# Replacements in an antibody Fv against ribonuclease VapC

The target was ribonuclease VapC from Hyphomicrobiales: MTISILVDTNILIDLVAVKAEPAHREWSSRLLLDSAEAGRLVVNTVVWAEATQDYRDEARLRTVLSPLAIAEEDLPFAAAFPAGQAYRLYREREGKRDRTLPDFLIGAHALVAGHRLLTRDGRRYRTYFPALDVIDPESHP

The starting Fv, with each chain numbered sequentially: VH: EVQLVESGGGLVQPGGSLRLSCAASGFTFSSYRMNWVRQAPGKGLEWVSWIYHSNDDPYYADSVKGRFTISRDNAKNSLSLQMNSLRDEDTAVYYCARLLRFGPYIALDVWGQGTTVTVSS VL: DIQMTQSPSSVSASVGDRVTITCRASQGIQKHLAWYQQKPGKAPKFLIYAASSLASGVPSRFSGSGSGTDFTLTISSLQPEDFATYYCLQLWVYPLTFGGGTKVEIK

This is the structural model for those sequences.
């Protein structure tokens, strides 16, 4: 019954950033609210660090997000090796451009913990984590 | 009844090209990830390629990358594999297979009967 | 890539025998493993997902177990229609990889 959904950095940024592109904010807000209704929202340490880099007041940010009841979950050690292997394959096949190791840590966390992943940019997660259930604009327009 | 039917196999010389097709019926084709898997004579199964719900971002085994192109036509319930620069080691029975999700798990649940590709010098 | 090692490569058995096939992954894959049965000249048939869950219509004499790196397919009482080659498949990470197969033959 309880569905858990790991929220990717770009979703939180779309929600909280002053300068977020309106279309991105609209989609991310809608899917975030739908996901909160369907189940339990989760963020990890990597997502929090990336999403908050421009925020000066963590307490205010937590207050803004409090209606979503987002659970905070540590990055499990078990995610490290799958993330490292996926990143190595990515660099070997596609070359580095728009994805970094933190992205693969986020995907691997969702995979090992059995979370669905909510993101605006899901293609590479699907490619490198075939079992990962990705919620993105391609699967949920 | 869920069915997958491959076609387009045949005899081809090394360096040649061949296009395989897979006709799907009995399910909403556009909602499922699709795969090609092959089996060389007397050998085991080898995963070849994967495509998501659209033609964006397909993926390939190293052994075929750059030579094979997977595509799908959701309006026609059809999966395709364009095979170029064929080599002797590409000789195999080629299966299309549907990927199904079972909660956090996945599997290749439905397979076609296969089509035979023979690359002979 | 995750290497999947099946053993034995073949086994000779009689109807009614208990047959055990193993599959070992080169790294942990939790329960992201499926089993397939293939008869000569036929497509693979889906047997088990999530290491231990039977696919629809699969007889209860088939069972799967394991997690992590070591997995087992067991046929509790072999039937004539069970003589086939069995493959495991890991679906944990790209690329998807099959085991080498285990042929179950009539003794």

All structures and outcomes here are computed predictions, with no binding measurements behind them.

## Heavy D56G and heavy P104E

Heavy D56, in CDR-H2, formed a salt bridge with target R123, while heavy P104, in CDR-H3, grazed target A131. Replacing them with glycine and glutamate was predicted to destabilize the complex greatly. The candidate had no reliable binding pose, and the effects of the two replacements could not be separated.

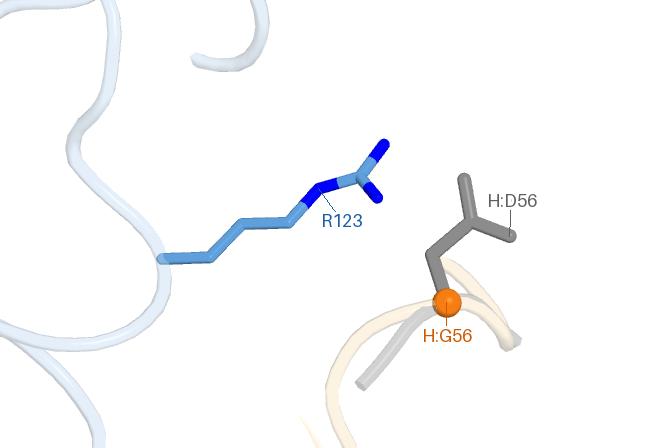
Heavy D56G overlaid on the earlier pose near target R123, with the old side chain gray, the new residue orange and the target blue. Throughout, dashed lines are the polar contacts of just the one model drawn; the description keeps to bonds found in a majority of the models.

## Light Y94A

Alanine replaced light Y94, a CDR-L3 residue that hydrogen-bonded to target R93 and rested against both R93 and Y128. Predicted affinity fell sharply, and no convincing complex emerged. Losing the ring, the hydroxyl or both probably left this loop poorly anchored.

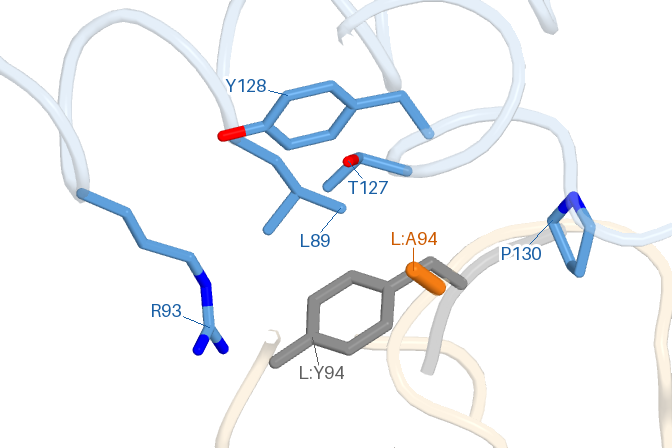
Light Y94A among target R93, T127 and Y128.

## Light Y94A and light L96Y

This candidate paired the same alanine with tyrosine at light L96, which lay against target P130. It fared far worse than the start. With no dependable pose, the tyrosine's own effect was unclear, but a ring at position 96 did not make up for the loss at 94.

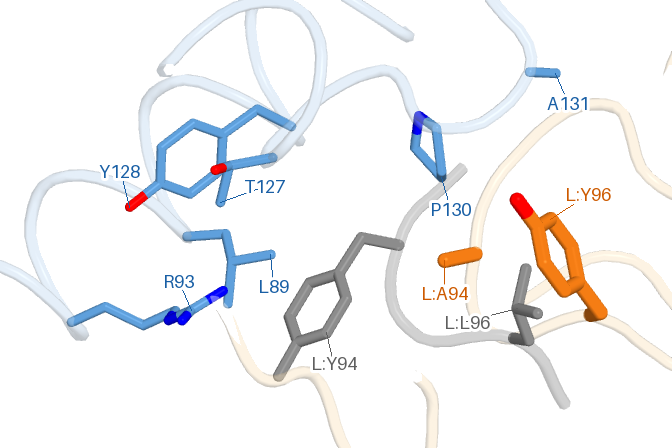
Light Y94A and L96Y near target R93, Y128 and P130.

## Heavy I106W and light W92I

Heavy I106 covered target P130 and A131, and light W92 covered target L111 and V112. Exchanging their residue types caused a large drop in predicted affinity. The Fv could not be placed reliably. Both positions stayed hydrophobic, suggesting that shape mattered for at least one.

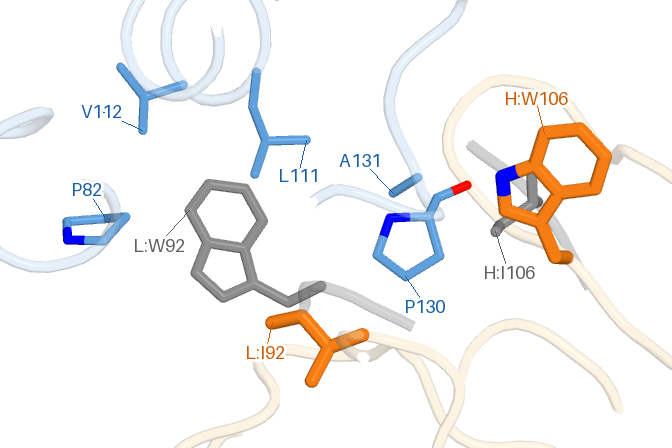
Heavy I106W and light W92I with target L111, V112, P130 and A131.

## Light Q30L

Light Q30, in CDR-L1, leaned on target V112 and hydrogen-bonded to its backbone. Leucine here was predicted to destabilize the complex severely. The pose became uncertain, plausibly because leucine offers similar bulk but no side-chain hydrogen bond. The starting design remained the current lead.

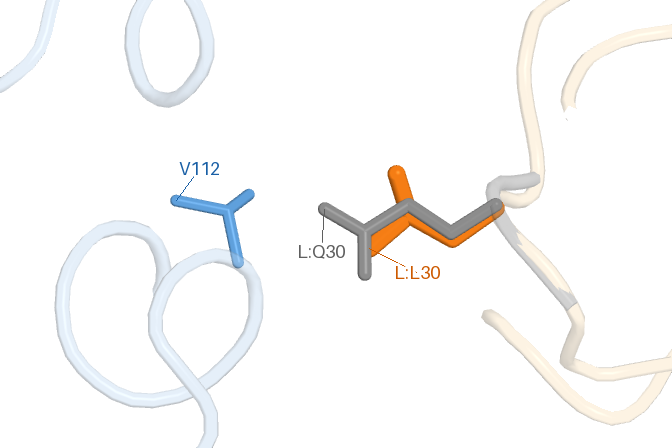
Light Q30L overlaid on the earlier pose beside target V112.

## Heavy D57N and light Y94S

Heavy D57 touched target R123 and hydrogen-bonded to T127, while light Y94 engaged target R93 and Y128. With asparagine and serine in their places, predicted affinity rose, and this candidate became the current lead.

Heavy N57 still touched R123 but lost the bond to T127. Light S94 hydrogen-bonded to the T127 backbone, sat against Y128 and made a backbone-to-backbone bond with it. A small polar residue may have let the two main chains approach, although neither replacement was tested alone.

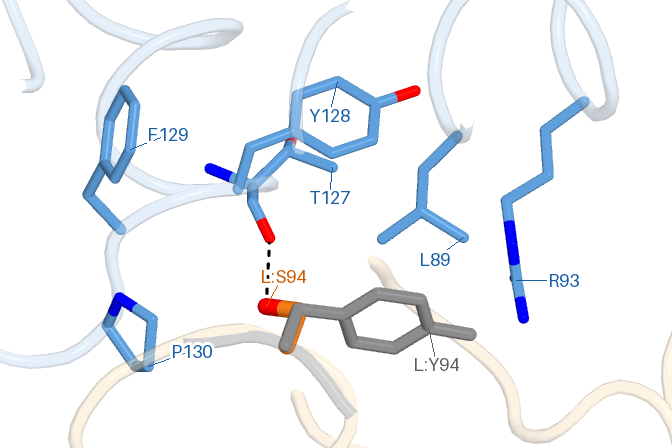
Light Y94S beside target R93, T127 and Y128.

## Light W92F and light S94A

Phenylalanine replaced light W92 over target L111 and V112, and alanine replaced light S94 beside target T127 and Y128. Predicted affinity dropped far below that of the current lead, with no trustworthy pose. Given the earlier Y94A result, the missing hydroxyl was a reasonable suspect.

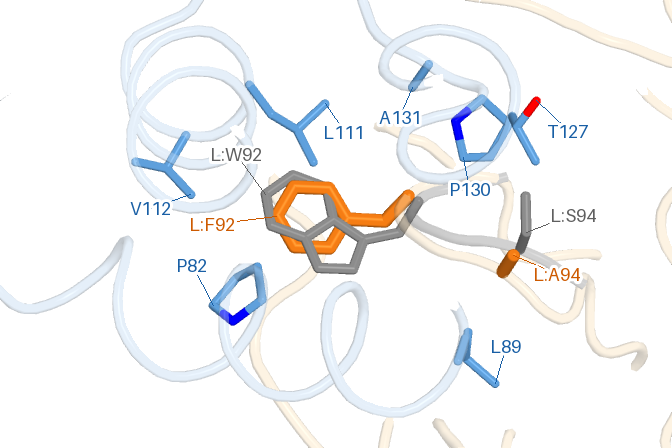
Light W92F and S94A with target L111, V112 and T127.

## Light Q30F

An aromatic ring took the place of light Q30, the partner of target V112's backbone. The replacement was predicted to be strongly destabilizing, and the binding geometry was unresolved. Like leucine, phenylalanine cannot reproduce the amide's hydrogen bond, and extra nonpolar surface apparently did not compensate.

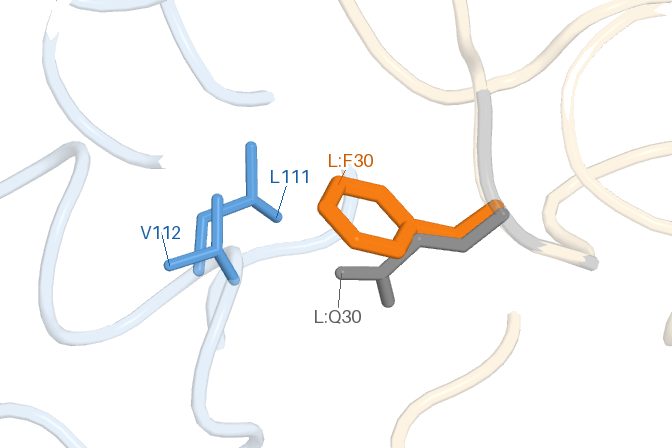
Light Q30F overlaid on the earlier pose near target L111 and V112.

## Heavy P104R

Heavy P104, which only brushed target A131, became arginine. Predicted affinity rose substantially, and the replacement joined the current lead.

The arginine reached target L111, V112, A113, G114 and A131, but too lightly for those contacts to explain so large a gain. Its positive tip may have suited the backbone carbonyls at the end of the helix there, or removing proline may have relaxed CDR-H3.

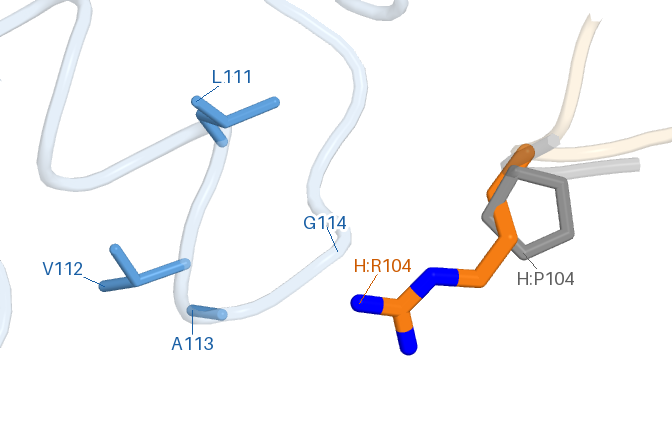
Heavy P104R beside target L111, V112, A113 and G114.

## Heavy S54D

Aspartate replaced heavy S54, a CDR-H2 residue hydrogen-bonded to target E138. This was predicted to destabilize the complex. The bond disappeared and two negative charges sat close together, making repulsion a likely cause.

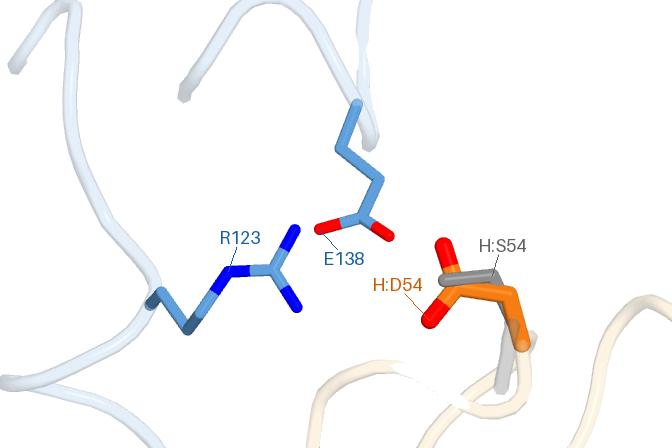
Heavy S54D with target R123 and E138.

## Light W92F

Light W92, lying over target L111 and V112, was changed to phenylalanine on its own. The replacement was predicted to stabilize the complex and was carried forward.

The smaller ring kept both contacts and added target P82. Nearby, heavy R104 gained hydrogen bonds to the backbones of L111 and V112, so phenylalanine may have allowed a closer fit around this helix. That cast further suspicion on light S94A in the earlier pair, though that candidate also lacked heavy R104.

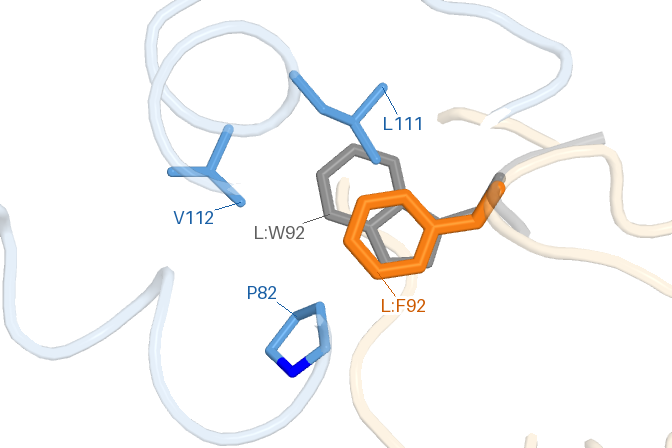
Light W92F among target P82, L111 and V112.

## Heavy R33L

Heavy R33, in CDR-H1, hydrogen-bonded to the backbone of target P130. With leucine there, predicted affinity fell. The new side chain made no stable target contact, probably being too short and nonpolar for the role. Heavy D56 also traded its salt bridge and packing with target R123 for a backbone hydrogen bond.

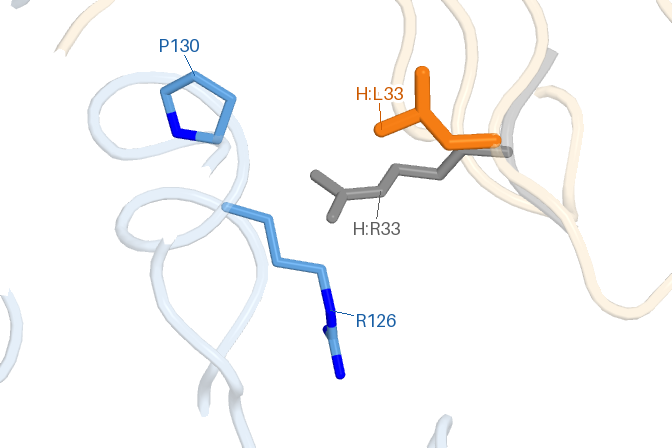
Heavy R33L near target R126 and P130.

## Light S94K

Lysine replaced light S94, which bonded to the main chain of target T127 and Y128. A steep fall in predicted affinity followed.

Light K94 still bonded to the T127 backbone and added contacts with target Q85 and P130, but it lost Y128. Heavy W50 also came away from T127, and heavy Y52 and S54 from target E138. Accommodating the long side chain seemingly shifted the wider interface.

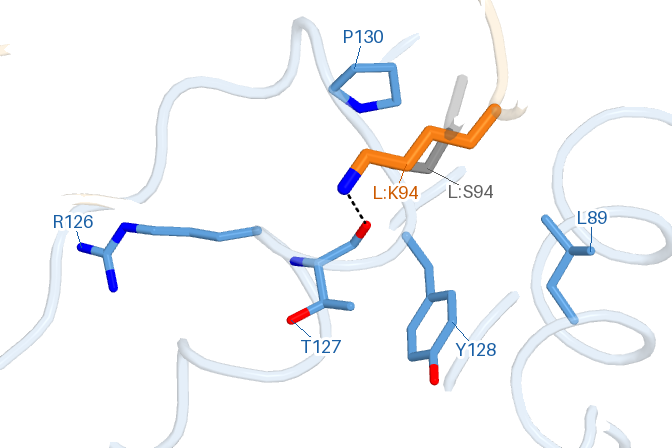
Light S94K among target T127, Y128 and P130.

## Light H32L and light V93F

Light H32 skimmed target L111 and A131, and light V93 rested on target F129. Changing them to leucine and phenylalanine was predicted to destabilize the complex markedly.

Light L32 settled against A131, and light F93 spread across target Q85, A86 and F129. Heavy R101 gained a salt bridge with target D133, but heavy R101 and R104 lost bonds to the target backbone at L132 and V112, respectively. Those bonds may have outweighed the added packing, and either replacement could have been responsible.

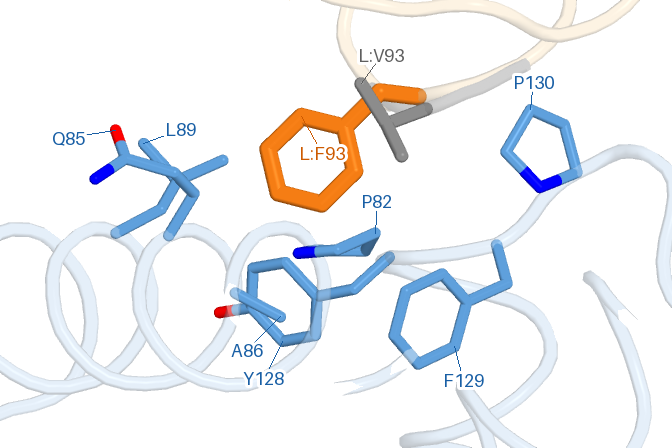
Light V93F with target Q85, A86 and F129.

## Light Q30S

Serine was tried at light Q30, which both packed against and bonded to target V112. Predicted affinity fell a long way. Light S30 held no consistent target contact, suggesting that the position needed glutamine's reach as well as its polarity.

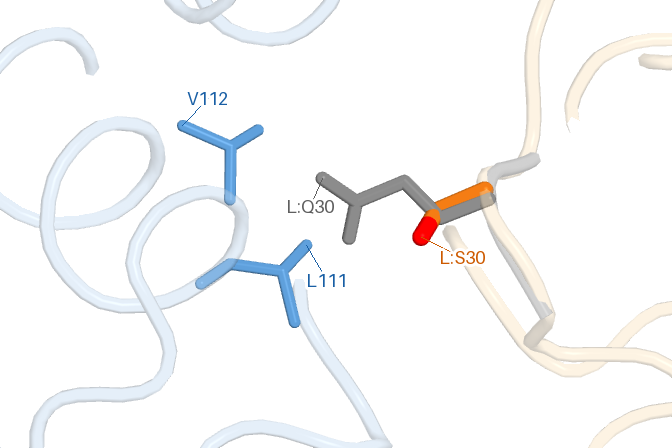
Light Q30S near target L111 and V112.

## Heavy H53L and light V93L

Leucines replaced heavy H53, at the fringe of target E138, and light V93, against target F129. Predicted affinity rose, making this candidate the current lead.

Heavy L53 remained peripheral, while light L93 kept F129 and added target P82. Heavy R101 gained a salt bridge with target D133 as heavy D56 lost its bridge and packing with target R123. The extra nonpolar contact is a plausible explanation, but neither leucine's contribution was isolated.

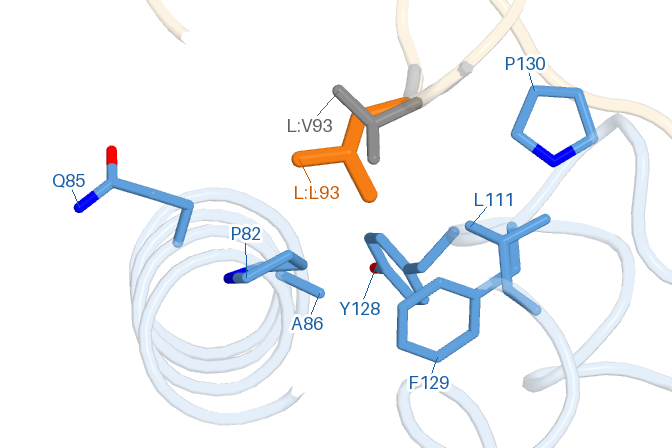
Light V93L with target P82 and F129.

## What VapC wants from a binder

That last candidate was the best overall, with predicted affinity far above the start. It carried heavy H53L, D57N and P104R, and light W92F, V93L and Y94S.

Its sequence: VH: EVQLVESGGGLVQPGGSLRLSCAASGFTFSSYRMNWVRQAPGKGLEWVSWIYLSNDNPYYADSVKGRFTISRDNAKNSLSLQMNSLRDEDTAVYYCARLLRFGRYIALDVWGQGTTVTVSS VL: DIQMTQSPSSVSASVGDRVTITCRASQGIQKHLAWYQQKPGKAPKFLIYAASSLASGVPSRFSGSGSGTDFTLTISSLQPEDFATYYCLQLFLSPLTFGGGTKVEIK

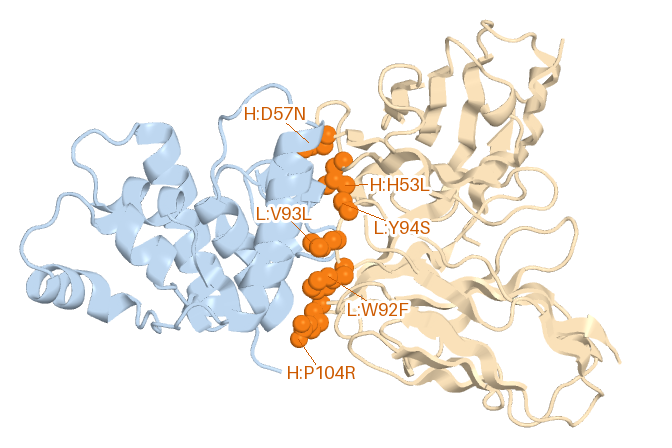
The final complex, with VapC pale blue, the Fv pale orange and the side chains that differ from the start as orange spheres.

The predictions favor side chains that hydrogen-bond to VapC's exposed backbone. Arginine at heavy 104 and glutamine at light 30 served the helix at target L111 and V112. Serine at light 94 and arginines at heavy 33 and 101 served the stretch from target T127 to L132.

Around those bonds, they favor nonpolar residues of fitting size: phenylalanine at light 92 and leucine at light 93 over target P82, L111, V112 and F129, with heavy I106 and light L96 against target P130. Beside target E138, a neutral hydrogen-bond donor suited heavy 54.

They argue against an acid at heavy 54, leucine at heavy 33, short or nonpolar residues at light 30, and alanine or lysine at light 94. Candidates that added packing while losing hydrogen bonds to the target backbone fared poorly.